Designing a nanobody against a Phytophthora RNase H-like protein

The target was the reverse transcriptase RNase H-like domain-containing protein from Phytophthora fragariae.

Target sequence, possibly a single domain: MLPDTSRPFHVVSDASDFAIGCALMQFDAEGRERVVSYQSRQMKPAEKNYPVHDKELLAMRYALIKFRVYLLGEQTFAVYTDHASLRTAMKSPHLSQRMARWLSFFAEYNCVVHYKPGKN

Starting nanobody: QVQLVESGGGLVQAGGSLRLSCAASGFSNYLATIAWYRQAPGKEREWVAAINLIIGITRYADSVKGRFTISRDNAKNTVYLQMNSLKPEDTAVYYCNVDLFSLRRGRQDYWGQGTQVTVSA

All structures and shifts in binding described here were computed predictions, and none was checked by measurement.

Mutant 1. Carrying p.Leu103Ser + p.Arg107Met, both in CDR3, the nanobody was predicted to bind less well than the starting design, which remained the current lead. Binder Leu103 had rested against target Val12, Ser13, Asp14, Cys22 and Tyr38, while binder Arg107 had hydrogen-bonded to the backbone of target Glu33. The mutant could not be placed reliably on the target. A small, polar serine probably covered leucine's patch poorly, although the effects of the two replacements could not be separated.

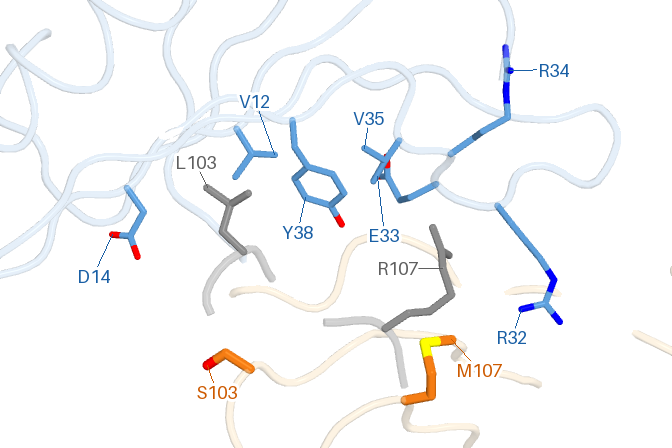
The p.Leu103Ser + p.Arg107Met mutant laid onto the earlier pose, with old side chains in gray, new ones in orange and target residues, including Val12, Asp14, Glu33 and Tyr38, in blue. Only one of the repeated predictions is pictured each time, with dashes for its possible hydrogen bonds; a bond that most other predictions lack is treated as absent in the text.

Mutant 2. In silico, p.Asp99Tyr + p.Arg107Glu raised affinity greatly, and this CDR3 mutant became the current lead. Binder Asp99 had formed a salt bridge with target Arg32. Tyrosine gave that up, but lay against target Arg32 and Glu33 and hydrogen-bonded to the Glu33 backbone, as binder Arg107 had done before. The new Glu107 formed a salt bridge with target Arg34, so reversing the charge plausibly suited this arginine-bearing strand. Elsewhere, binder Leu31 gained contacts with target Met25 and Lys116, and binder Tyr37 gained a hydrogen bond to target Glu30. The credit belonged to the pair, since neither replacement was made alone.

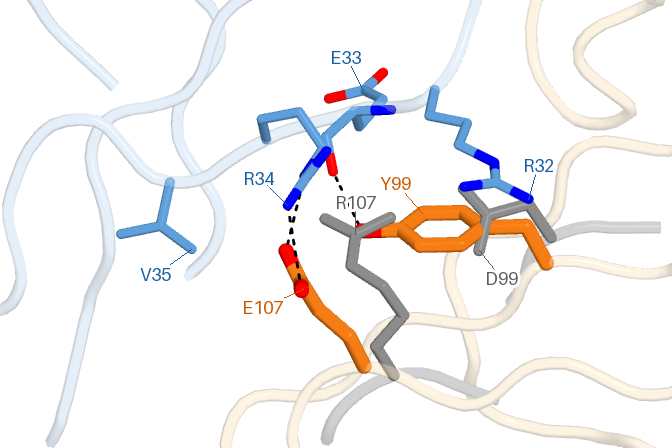
The replacements p.Asp99Tyr + p.Arg107Glu beside target Arg32, Glu33, Arg34 and Val35.

Mutant 3. The change was p.Asn29Ser + p.Leu31Gly in CDR1, and the predicted hold on the target was far looser than the current lead's, so both were dropped. Binder Asn29 had shared a backbone-to-backbone hydrogen bond with target Pro117, and binder Leu31 had nestled among target Met25, Glu33, Tyr80 and Lys116. No dependable model of the new complex emerged. Serine can in principle keep a backbone bond, whereas glycine removes a side chain and adds flexibility, making position 31 the likelier, though unproven, cause.

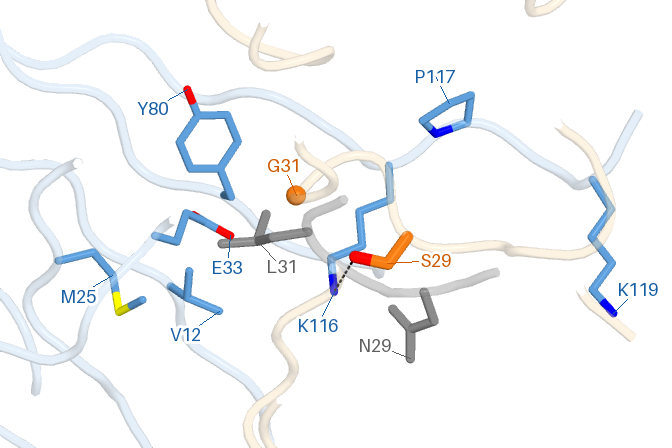
The replacements p.Asn29Ser + p.Leu31Gly with target Met25, Glu33, Tyr80, Lys116 and Pro117.

Mutant 4. With p.Phe101Met in CDR3, the binder's predicted binding was severely impaired, and the current lead stayed. Binder Phe101 had sat against target Met25, Val35 and Tyr38, a hydrophobic patch on the strands. Where methionine would sit was uncertain. It is also hydrophobic, so the loss suggested that this patch needed the broad, rigid face of a ring.

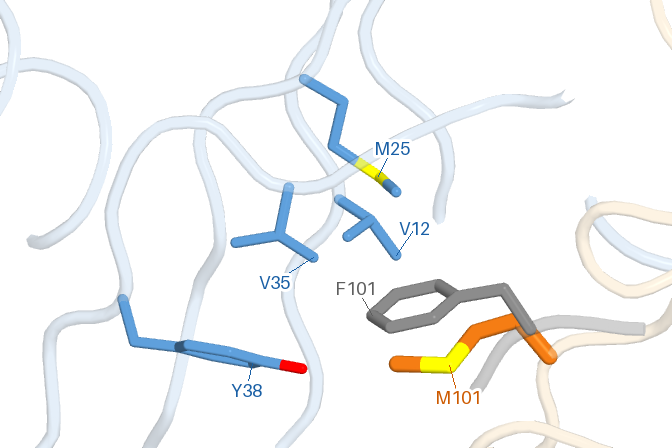
The p.Phe101Met mutant laid onto the earlier pose, with target Val12, Met25, Val35 and Tyr38.

Mutant 5. In the calculations, p.Arg104Ile lowered affinity sharply, and it was not kept. In the current lead, this CDR3 arginine formed a salt bridge with target Asp14. The mutant gave no trustworthy contacts to compare, but a short, uncharged isoleucine cannot make that bridge and probably left the acid without a partner.

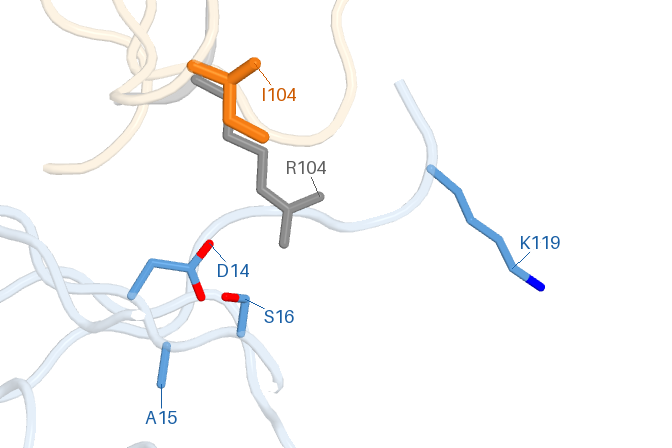
The replacement p.Arg104Ile near target Asp14, Ala15, Ser16 and Lys119.

Mutant 6. The replacement p.Phe101Ile left the modelled grip much weaker, and the current lead kept its phenylalanine. The ring's contacts with target Met25, Val35 and Tyr38 gave way to no well-defined arrangement. Branched isoleucine had now fared poorly alongside flexible methionine, supporting the inference that size and aromatic shape mattered here beyond greasiness alone.

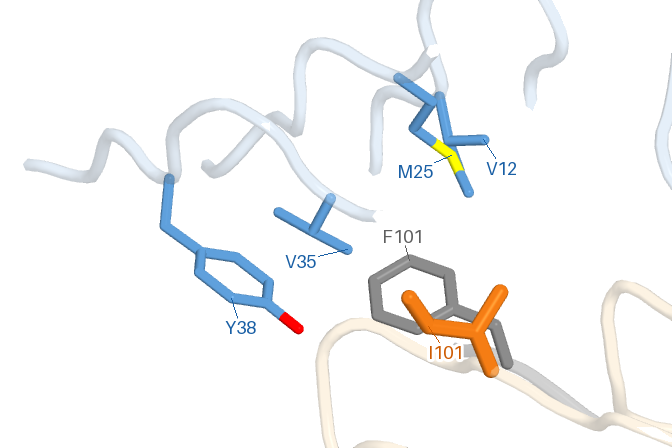
The replacement p.Phe101Ile with target Val12, Met25, Val35 and Tyr38.

Mutant 7. Carrying p.Ser28Thr + p.Ile57Val, the binder was predicted to bind better, and it became the current lead. In CDR1, Ser28 had touched target Lys119, and threonine, with its extra methyl group, reached target Gly118 as well. In CDR2, Ile57 had leaned on target Phe27, while the shorter valine had no consistent partner. Binder Tyr37 also lost a hydrogen bond to target Arg32. Wider contact with the target loop may have helped, but this mix of gains and losses did not fully explain the improvement.

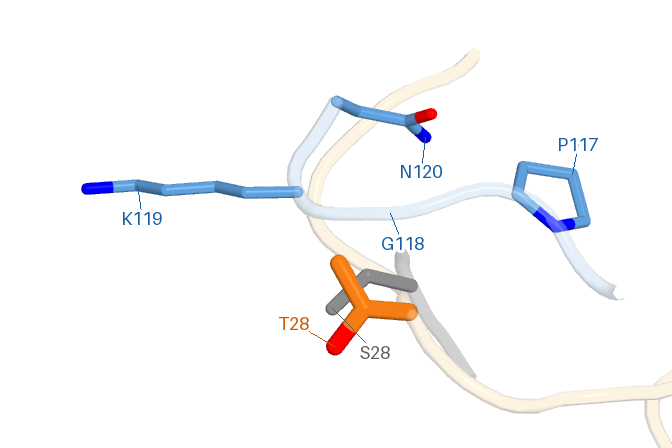
The replacement p.Ser28Thr beside target Pro117, Gly118, Lys119 and Asn120.

Mutant 8. In silico, p.Phe27Asn + p.Arg59Val cut affinity steeply, leaving the current lead in place. The binder's Phe27, in CDR1, had only grazed target Gly118 and Asn120, while Arg59 in CDR2 had lain against the target's own Phe27. The mutant's binding position was unresolved, and those modest contacts hardly accounted for so large a loss. The binder's phenylalanine might have supported the shape of CDR1, or valine might have lacked arginine's reach.

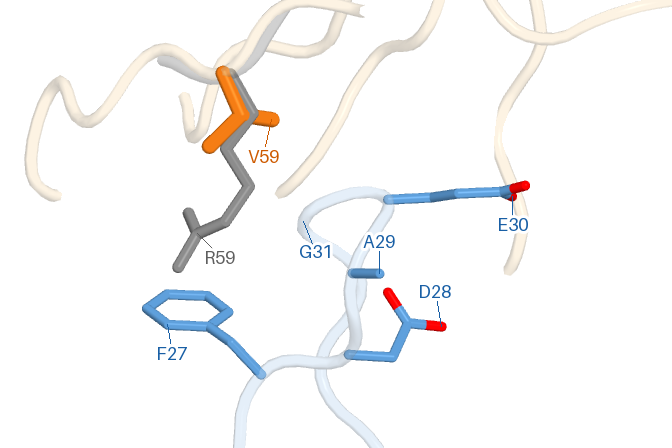
The replacement p.Arg59Val laid onto the earlier pose, with target Phe27, Asp28, Ala29, Glu30 and Gly31.

Mutant 9. The change was p.Asn52Gln in CDR2, and the predicted hold was tighter, making this the current lead. In the preceding lead, binder Asn52 had simply rested on target Phe27. Glutamine kept that contact and hydrogen-bonded to target Glu33 and Tyr80, while binder Leu31 picked up target Val12. One extra methylene group apparently put the same amide within better reach of both polar partners.

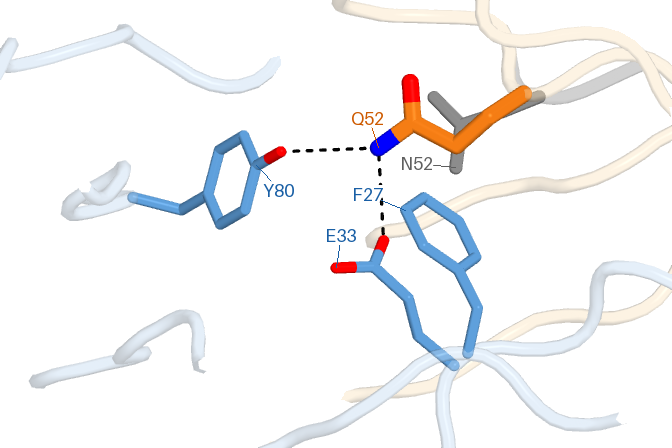
The replacement p.Asn52Gln with target Phe27, Glu33 and Tyr80.

Mutant 10. Bearing p.Leu103Arg, the binder was expected to bind far more weakly than the current lead, and the mutant was discarded. Binder Leu103 had fitted against target Val12, Ser13, Asp14, Cys22, Ala23 and Tyr38. No convincing bound structure was found with arginine. Despite the nearby aspartate, this largely nonpolar site probably could not accommodate a long, charged side chain.

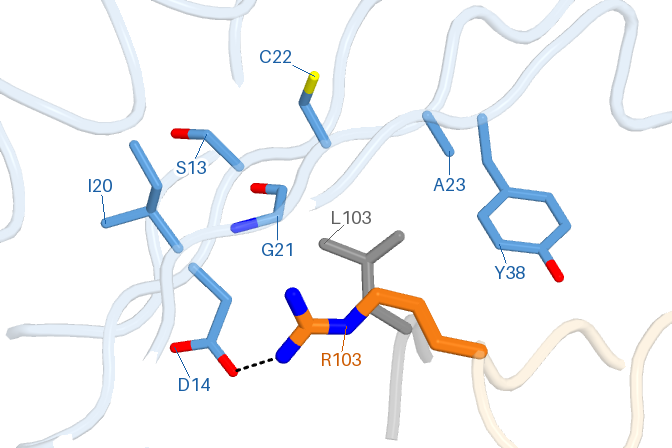
The replacement p.Leu103Arg among target Ser13, Asp14, Cys22, Ala23 and Tyr38.

Mutant 11. By computation, p.Tyr30Phe + p.Phe101Met reduced affinity greatly, and neither was carried forward. Binder Tyr30, in CDR1, had merely brushed target Lys116, whereas binder Phe101 had covered target Met25, Val35 and Tyr38. The new contacts could not be established. Methionine at 101 had already been costly alone, so it probably drove this loss too. Removing the tyrosine hydroxyl did not rescue it.

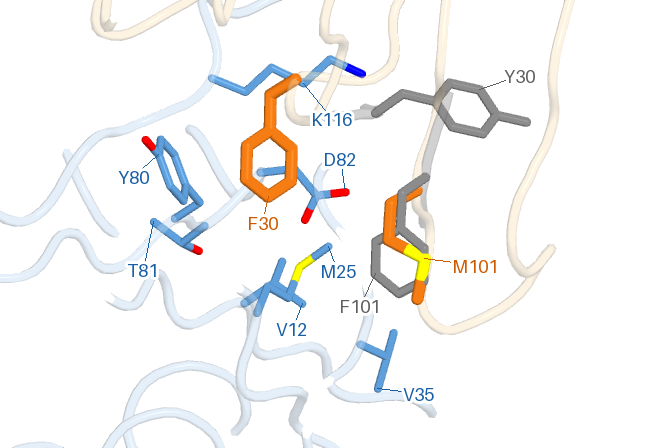
The replacements p.Tyr30Phe + p.Phe101Met with target Met25, Val35, Tyr80, Asp82 and Lys116.

Mutant 12. After p.Gln108Glu, the modelled hold was neither appreciably tighter nor looser, and the current lead stood. Neither glutamine nor glutamate at this CDR3 position made lasting contact with the target, which probably explained why the added charge mattered so little.

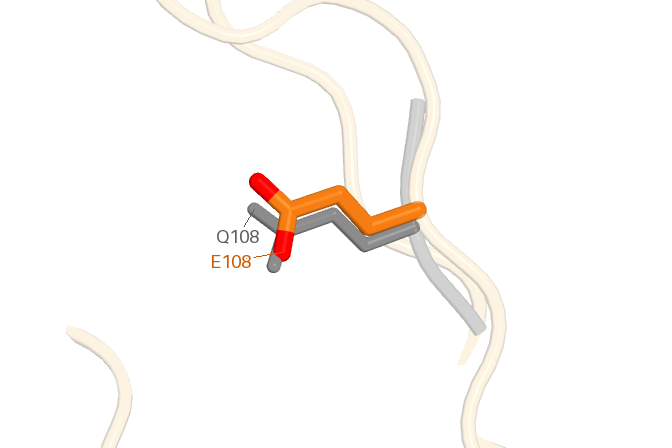
The replacement p.Gln108Glu, with no target residue close enough to be drawn.

Mutant 13. Carrying p.Val57Ile, which restored the starting residue, the binder was about unchanged in predicted binding, and valine was retained. In the current lead, binder Val57 did touch target Phe27, and isoleucine did likewise. Either branched side chain seemed adequate, indirectly suggesting that p.Ser28Thr had supplied the gain in mutant 7, although position 52 had changed in between.

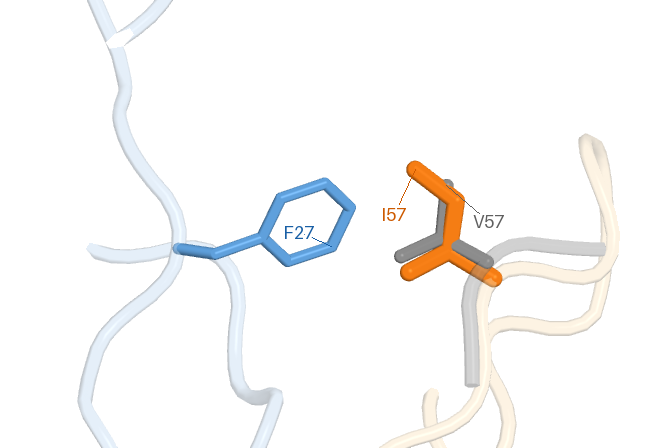
The replacement p.Val57Ile beside target Phe27.

Mutant 14. In silico, p.Leu103Lys + p.Glu107Tyr lowered affinity by a wide margin, and the current lead was kept. Lysine brought a charge to the position that had nestled against target Val12, Cys22, Ala23 and Tyr38, while tyrosine removed the acid that had paired with target Arg34. The resulting complex was too uncertain to interpret. Both replacements could have hurt, and the lysine result was consistent with those for serine and arginine at 103.

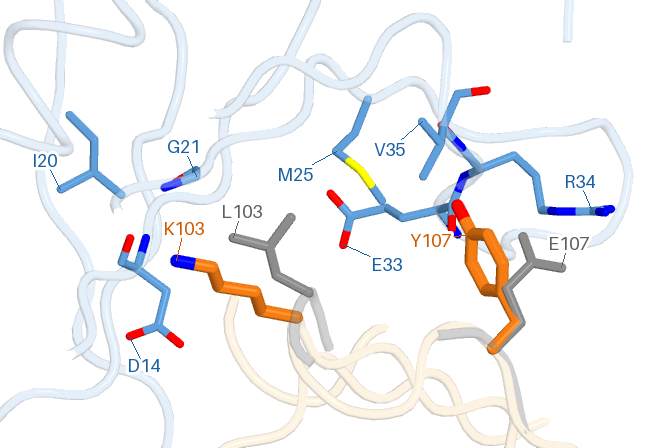
The p.Leu103Lys + p.Glu107Tyr mutant laid onto the earlier pose, with target Asp14, Gly21, Glu33, Arg34 and Val35.

Mutant 15. The change was p.Tyr99Val, and the predicted hold was much looser, so the current lead retained tyrosine. Binder Tyr99 had lain against target Arg32 and hydrogen-bonded to the backbone of target Glu33. The valine mutant had no reliable placement. Its short side chain cannot form a hydrogen bond and probably offered the arginine too little surface.

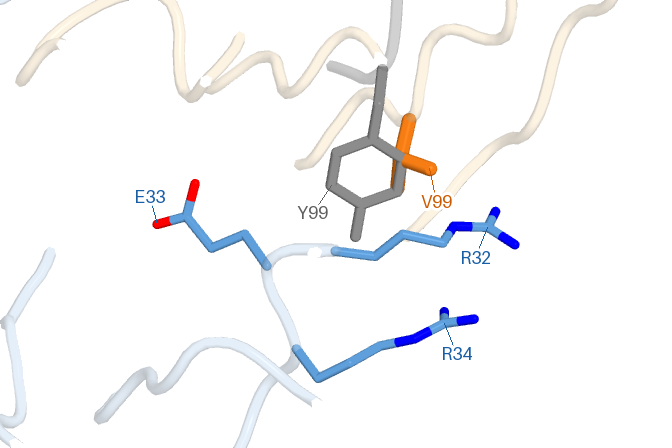
The replacement p.Tyr99Val with target Arg32, Glu33 and Arg34.

The best design overall was mutant 9, which carried p.Ser28Thr + p.Asn52Gln + p.Ile57Val + p.Asp99Tyr + p.Arg107Glu. It was predicted to bind far better than the starting nanobody, and its interface was modelled with moderate confidence.

Final nanobody: QVQLVESGGGLVQAGGSLRLSCAASGFTNYLATIAWYRQAPGKEREWVAAIQLIIGVTRYADSVKGRFTISRDNAKNTVYLQMNSLKPEDTAVYYCNVYLFSLRRGEQDYWGQGTQVTVSA

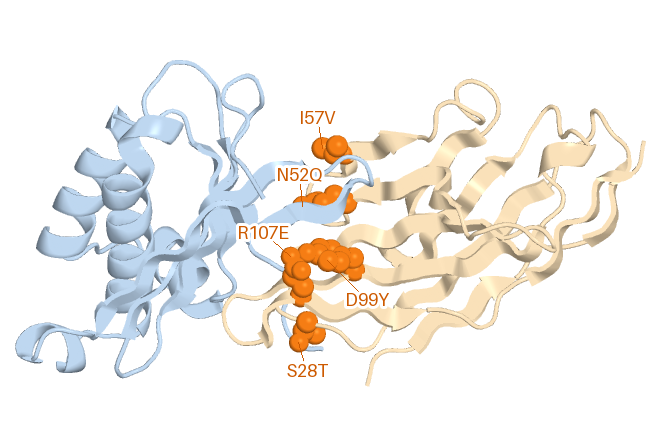
The whole final complex, with the target in pale blue, the binder in pale orange and the side chains that differ from the start as orange spheres.

Against this target, the predictions favored a hydrophobic CDR3 core on the strands: an aromatic ring at binder position 101 against target Met25, Val35 and Tyr38, and leucine at binder position 103 against target Val12, Cys22, Ala23 and Tyr38. Around it they favored complementary polar groups, with binder Arg104 facing target Asp14, binder Tyr99 spanning target Arg32 and the Glu33 backbone, and binder Glu107 facing target Arg34, though that position was never changed alone.

In the other binder loops, they favored keeping hydrophobic Leu31, an amide as long as Gln52 to reach target Glu33 and Tyr80, and probably Thr28 against target Gly118 and Lys119. Binder positions 57 and 108 tolerated the similarly shaped residues tried. The changes to avoid, by these predictions, were nonaromatic side chains at 101, polar or charged ones at 103, loss of the positive charge at 104 and a small aliphatic residue at 99, along with the pairs p.Asn29Ser + p.Leu31Gly and p.Phe27Asn + p.Arg59Val.